The target is CD209 antigen-like protein E from a fish of the Percomorphaceae. Its sequence here may represent just one domain.

Target sequence: MSCYFKSTERKIWPESKADCQSRGANLVIINNKEEQEFIELNMRGESWIGLTASYKSKTGEHEWEWMDGSPLTEAFWAPGQQDPVHGFSAVCCEIKGKWTRSQSSISKTWICEKLFLTDDIRKIKISE

The site combined the target's N-terminal strand (Met1 to Phe5), its C-terminal stretch from Lys114 onward, and patches around Arg23 and Phe38. The starting design, a 69-residue minibinder, paired its first strand with the target's C-terminal stretch and its fourth with the N-terminal strand.

Starting design: LSLKDFFVEIEELPDGTYEQRLIFDGQVIASSIITEEEAEEVNRGRFNFERLFRSGREVLKRHGVVVRL

Backbone model:
Amino acid sequence: MSCYFKSTERKIWPESKADCQSRGANLVIINNKEEQEFIELNMRGESWIGLTASYKSKTGEHEWEWMDGSPLTEAFWAPGQQDPVHGFSAVCCEIKGKWTRSQSSISKTWICEKLFLTDDIRKIKISE
Amino acid sequence: LSLKDFFVEIEELPDGTYEQRLIFDGQVIASSIITEEEAEEVNRGRFNFERLFRSGREVLKRHGVVVRL
Repeated sequence: MSCYFKSTERKIWPESKADCQSRGANLVIINNKEEQEFIELNMRGESWIGLTASYKSKTGEHEWEWMDGSPLTEAFWAPGQQDPVHGFSAVCCEIKGKWTRSQSSISKTWICEKLFLTDDIRKIKISE
Repeated sequence: LSLKDFFVEIEELPDGTYEQRLIFDGQVIASSIITEEEAEEVNRGRFNFERLFRSGREVLKRHGVVVRL
């Protein structure tokens, strides 16, 4: 079960990441079609997501990584956007929600996600 | 807006039933009574909190928080 917050302000990608973390969340991670469709319907507008290109010095290539280390599985790229390009190390949803690579120094709105886990359920007993 | 104080609370009541509470920003935004059997399903990770979150959804939306159930 996930909860989402879309900013009204605009920030560059690193500051958007830090803002989500300061709230107890992260930039959104989109792992499946159902989540992508939910975001397309509910989080309209060009917004930063939790996908970034990391330079791998051993290969000399950039690779897409989610902020939690999750592999890129299903992807929802706008046409021609799926390859990492030097200087375009961040990813946003467009108005229709498809993913576009962009420069991390551009200010955009952003989407934070909190995933509800067992640690978010607190149990209280009367006798103990 | 902080999501650090956003959680579910389960309390055993004197009559042997349990209260489930959705806590947001220090406030109870939804609550209901569940049975002991339902509380055991929480312990097993099998309890569905969808109804609780639906009850709090409008308050969350007013604070800019959208829930995917």

All structures and outcomes here were computed, and none was measured. Each variant was made from the best design so far, called the working design, and compared with it.

## Variant 1: Lys4Tyr

Lys4, in the binder's opening loop, lay against target Arg23 and Gly24 and hydrogen-bonded to the backbones of Ser22 and Arg23. Replacing it with tyrosine impaired predicted binding. The ring still touched Arg23 and Gly24, but one bond to the target's Gln21 backbone replaced the earlier two, probably anchoring the loop less securely.

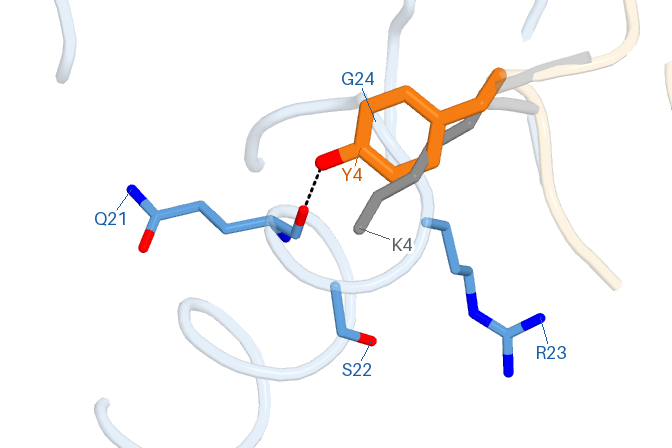
Lys4Tyr beside target Gln21 to Gly24, with the old side chain gray, the new one orange and target residues blue. Here and below, any dashes link polar atoms that lie close in one sampled model; the discussion ignores those that don't recur across predictions.

## Variant 2: Glu9Phe

Glu9, on the binder's first strand, rested against target Ile124. The Glu9Phe variant was predicted to lose a great deal of affinity. Phenylalanine touched both Arg122 and Ile124, while binder Val8 lost target Ile121. The rigid ring may have suited the paired strands poorly, though the contacts hardly explain so large a drop.

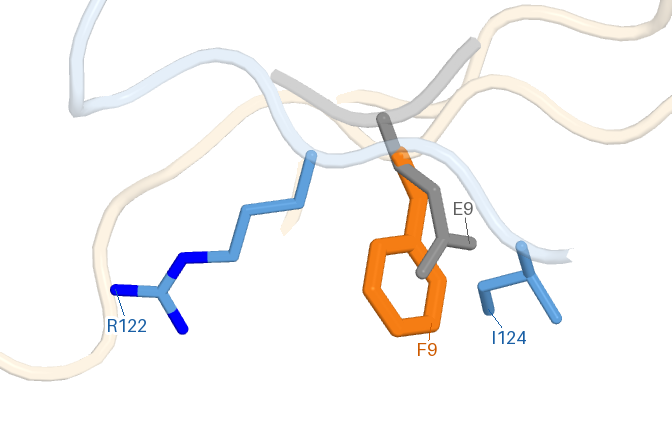
Glu9Phe with target Arg122 and Ile124.

## Variant 3: Glu12Lys

Farther along that strand, Glu12 only grazed target Lys125 and Ile126. Predicted affinity after Glu12Lys was essentially unchanged. Lysine brushed Ile124 and Ile126, so the charge reversal probably had little to act on. Binder Val8 again lost target Ile121, suggesting that this loss alone did not explain the previous result.

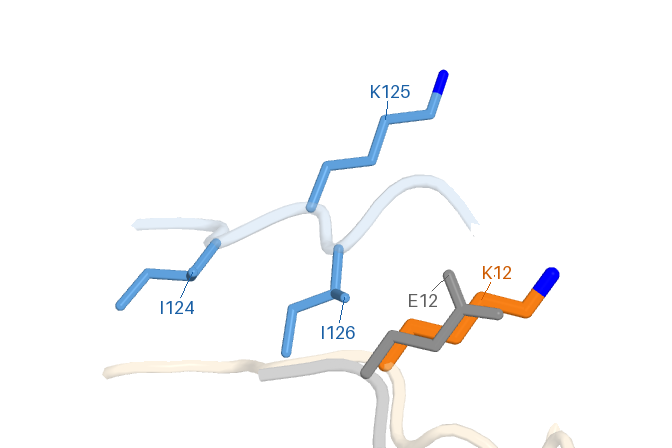
Glu12Lys with target Ile124, Lys125 and Ile126.

## Variant 4: Leu1Asp

The binder's Leu1 sat against target Phe5 and hydrogen-bonded through its backbone to Arg23. Compared with the working design, Leu1Asp showed a loss of predicted affinity. Aspartate only skimmed Ser22 and Arg23, and binder Leu3 lost its backbone bond to Arg23. A small charged group was probably a poor substitute for leucine beside an aromatic ring.

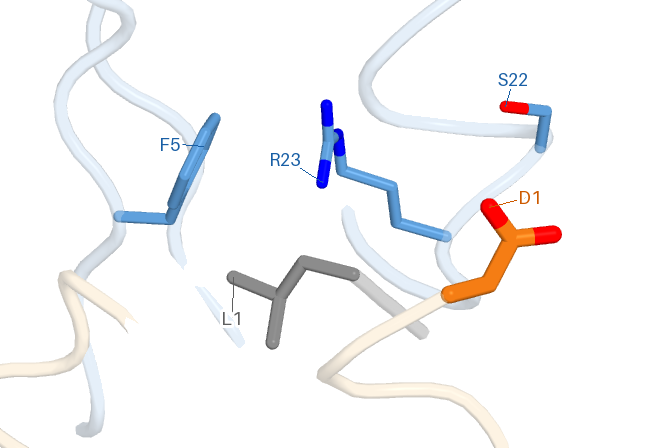
Leu1Asp with target Phe5, Ser22 and Arg23.

## Variant 5: Leu1Asn

Next, the same leucine beside target Phe5 became a neutral asparagine. The prediction was a worse binder. Asn1 left Phe5 and scarcely reached Arg23, and binder Lys4 lost its bond to target Ser22. That pointed to missing hydrophobic contact, more than negative charge, as the problem.

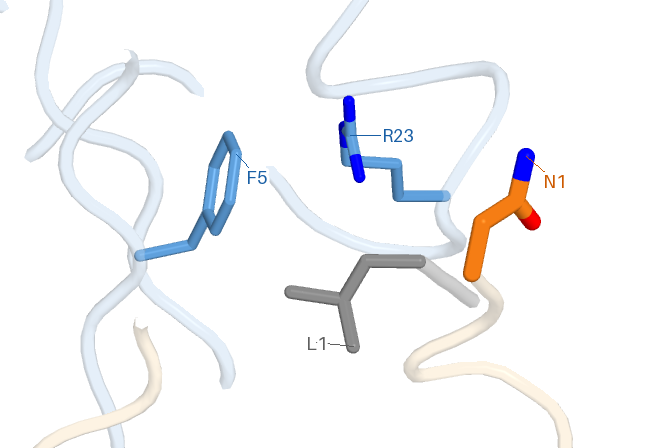
Leu1Asn with target Phe5 and Arg23.

## Variant 6: Glu11Arg

Glu11, on the binder's first strand, made only glancing contact with target Ile124. With Glu11Arg, predicted affinity rose, and this became the working design. Arginine lay against target Ile126, probably using its long aliphatic stem. Binder Glu12 also settled against target Lys125 and gained a backbone bond to Ile126, so the benefit may have come from longer strand pairing.

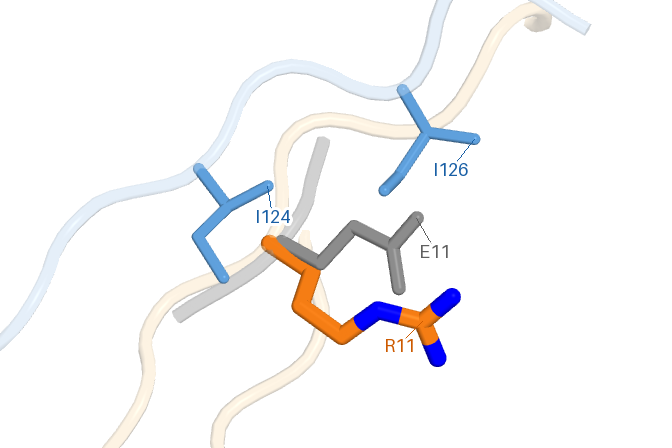
Glu11Arg with target Ile124 and Ile126.

## Variant 7: Gly64Tyr

Gly64, in the loop before the binder's fourth strand, lightly touched target Tyr4, Phe5 and Lys6. Changing it to tyrosine severely impaired predicted binding. The ring reached target Phe5 and Thr8, but binder Lys4 lost its bond to Ser22. The loop may have needed glycine's small size or its unusual backbone freedom.

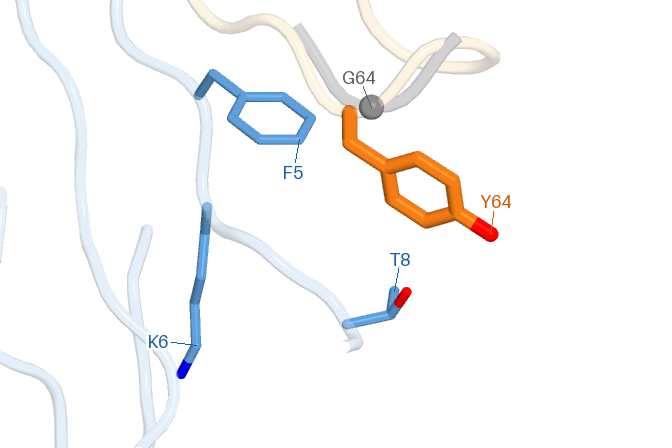
Gly64Tyr with target Phe5, Lys6 and Thr8.

## Variant 8: Ser2Tyr

Ser2, in the binder's opening loop, sat just within reach of target Arg23. The Ser2Tyr variant was predicted to lose affinity. Tyrosine made fuller contact with Arg23, but binder Lys4 lost its bond to target Ser22, and binder Phe6 came away from target Lys114. Accommodating the ring apparently cost its neighbors more than it added.

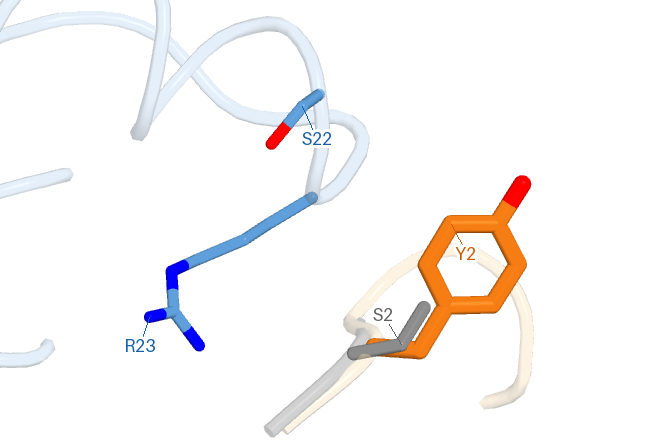
Ser2Tyr with target Ser22 and Arg23.

## Variant 9: Lys4Met

Lys4, with its bonds to target Ser22 and Arg23, was then replaced by methionine. Predicted affinity was reduced. Met4 touched target Cys3, Tyr4, Phe5, Arg23, Ala25 and Lys114, but both original bonds disappeared, as did those from binder Leu1 and Leu3 to Arg23. As with tyrosine here, new contacts apparently could not make up for the lost anchoring.

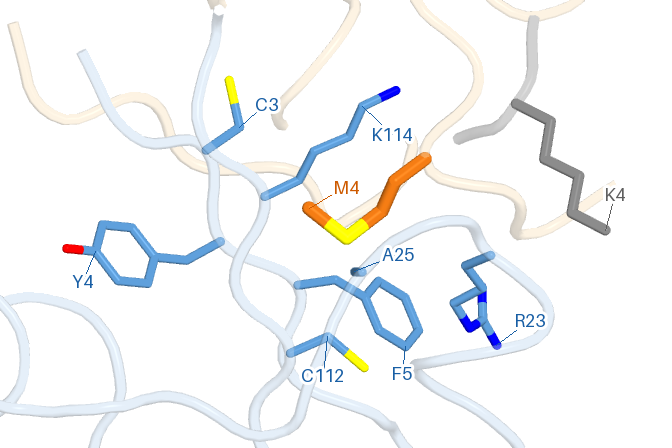
Lys4Met, with the old binder laid onto the new pose, among target Cys3, Tyr4, Phe5, Arg23, Ala25, Cys112 and Lys114.

## Variant 10: Glu9Val

Binder Glu9, resting on target Ile124, became valine. Relative to the working design, this variant showed no real change in predicted affinity. Valine, which is well suited to strands, kept the same contact, suggesting that glutamate's charge contributed little.

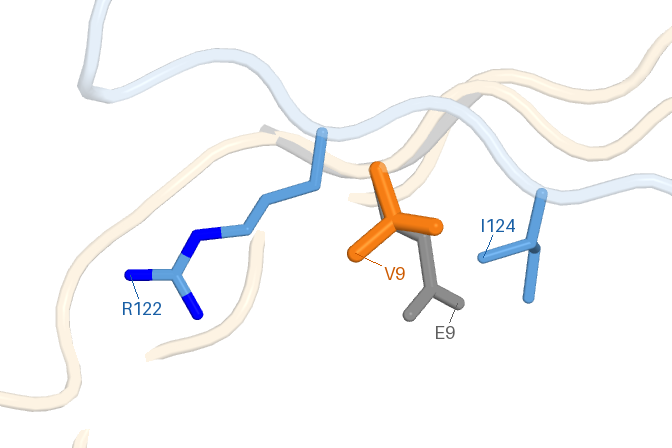
Glu9Val with target Arg122 and Ile124.

## Variant 11: Val65Leu

Val65, just before the binder's fourth strand, brushed target Cys3 and Tyr4. Val65Leu brought no appreciable change in predicted binding. Leucine's contacts, with target Tyr4 and Phe5, were similarly faint, so its extra carbon probably buried little.

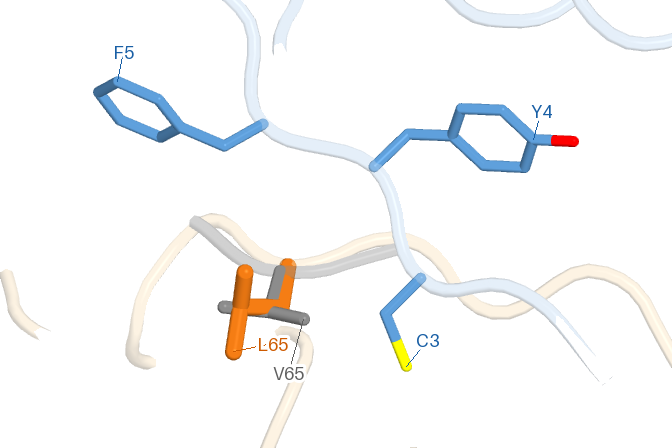
Val65Leu with target Cys3, Tyr4 and Phe5.

## Variant 12: Leu1Glu

Glutamate was next to replace binder Leu1, the partner of target Phe5 and Arg23. With Leu1Glu, predicted affinity fell. The backbone bond to Arg23 survived, but the Phe5 contact did not. All three polar replacements lost that contact, along with one between binder Val66 and target Met43, so leucine may have helped seat the wider interface.

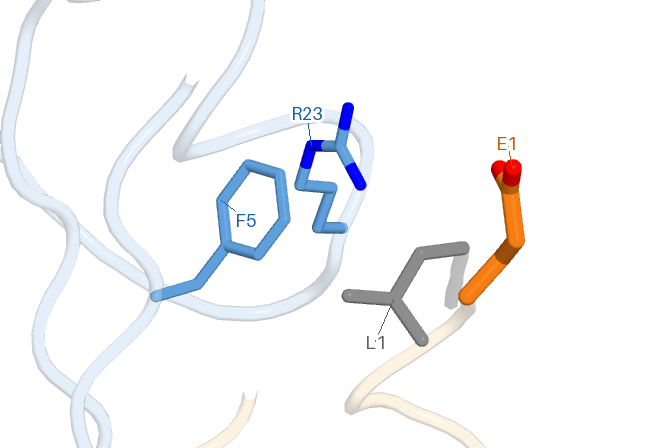
Leu1Glu with target Phe5 and Arg23.

## Variant 13: Val66Tyr

Val66, on the binder's fourth strand, paired its backbone with target Tyr4 and nestled against Phe38, Asn42 and Met43. Swapping it for tyrosine impaired predicted binding. Those contacts persisted, and some appeared elsewhere, but binder Phe6, Val67 and Arg68 lost their packing with target Lys114, Cys3 and Tyr4, respectively. The larger ring may have nudged the strand out of place.

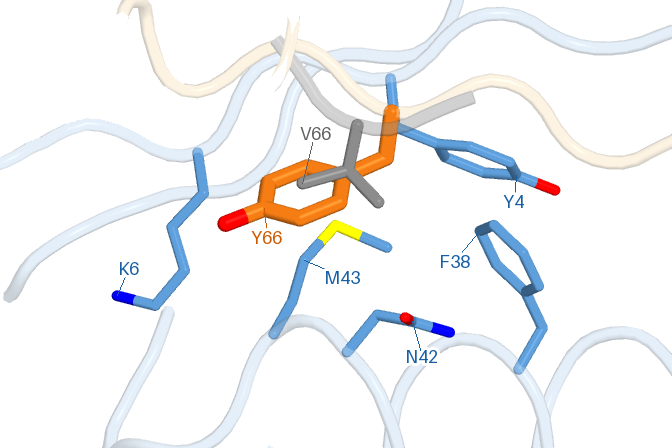
Val66Tyr with target Tyr4, Lys6, Phe38, Asn42 and Met43.

## Variant 14: Glu9Leu

Binder Glu9, alongside target Ile124, was changed to leucine. The variant was predicted to keep about the same affinity. Leucine touched target Arg122 and Ile124, just as phenylalanine had, suggesting that the earlier penalty reflected the ring's size or shape more than its hydrophobicity.

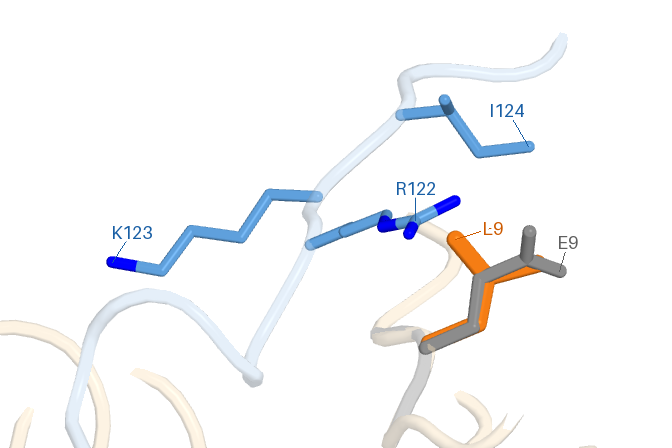
Glu9Leu with target Arg122, Lys123 and Ile124.

## Variant 15: Phe49Trp

Phe49, on the binder's second helix, leaned on target Ile121. Predicted affinity after Phe49Trp was improved, and the replacement joined Arg11 in the working design. Tryptophan spanned target Met1, Phe116, Leu117, Thr118 and Ile121, while binder Ile10 and Val42 also closed onto Ile121. Fuller coverage of this largely hydrophobic patch probably outweighed the losses, which included binder Val8's backbone bond to target Asp120.

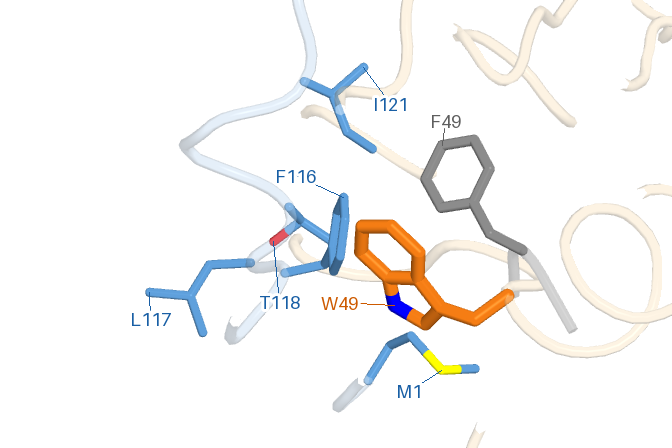
Phe49Trp with target Met1, Phe116, Leu117, Thr118 and Ile121.

## Variant 16: Arg11Glu

Binder Arg11, lying against target Ile126, was returned to glutamate. Compared with the working design, the variant showed about the same predicted affinity, and Arg11 was retained. Glu11 touched target Ile124 instead, and binder Glu12 and Pro14 lost contacts with the target's tail. Arginine's earlier advantage may have mattered less with Trp49 present, though the contacts do not show why.

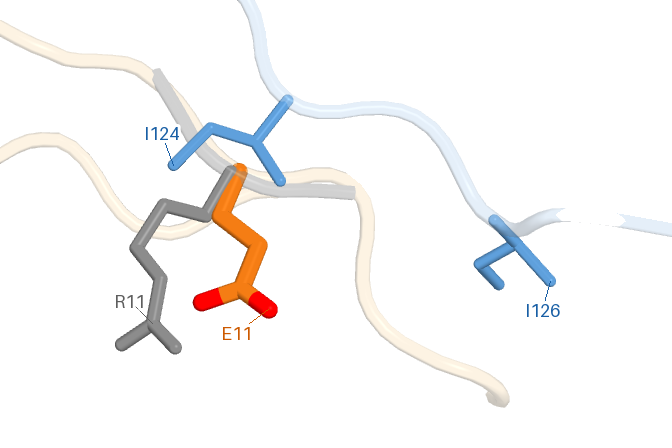
Arg11Glu with target Ile124 and Ile126.

## What this target wants

The best design overall carried Glu11Arg/Phe49Trp. It was predicted to bind far better than the starting design, and its interface was modelled with confidence.

Final design: LSLKDFFVEIRELPDGTYEQRLIFDGQVIASSIITEEEAEEVNRGRFNWERLFRSGREVLKRHGVVVRL

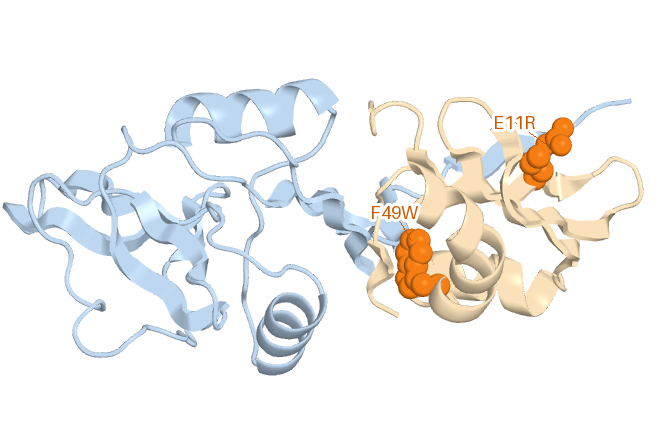
The final complex, with the target pale blue, the binder pale orange and the side chains that differ from the start as orange spheres.

The predictions favored backbone pairing with both ends of the target: binder Val8, Ile10 and Glu12 along target Arg122 to Ile126, and binder Val66 and Arg68 along target Tyr4 and Ser2. Between them, they favored a broad aromatic at binder position 49, covering the patch around target Phe116 and Ile121. Binder Phe6 and Phe53 also met Phe116, though neither was varied.

Elsewhere on the binder, the predictions preferred hydrophobic leucine at position 1, hydrogen-bonding lysine at 4 and compact valine at 66. Arginine at 11 accompanied longer strand pairing but appeared dispensable alongside Trp49. Position 9 tolerated glutamate, valine or leucine, 12 either charge, and 65 valine or leucine.

The changes to avoid, by these predictions, were polar residues at position 1, methionine at 4, tyrosine at 2, 4 or 66, and especially phenylalanine at 9 or tyrosine at 64. Added bulk paid off where it covered the hydrophobic patch, but generally cost predicted affinity in the binder's loops.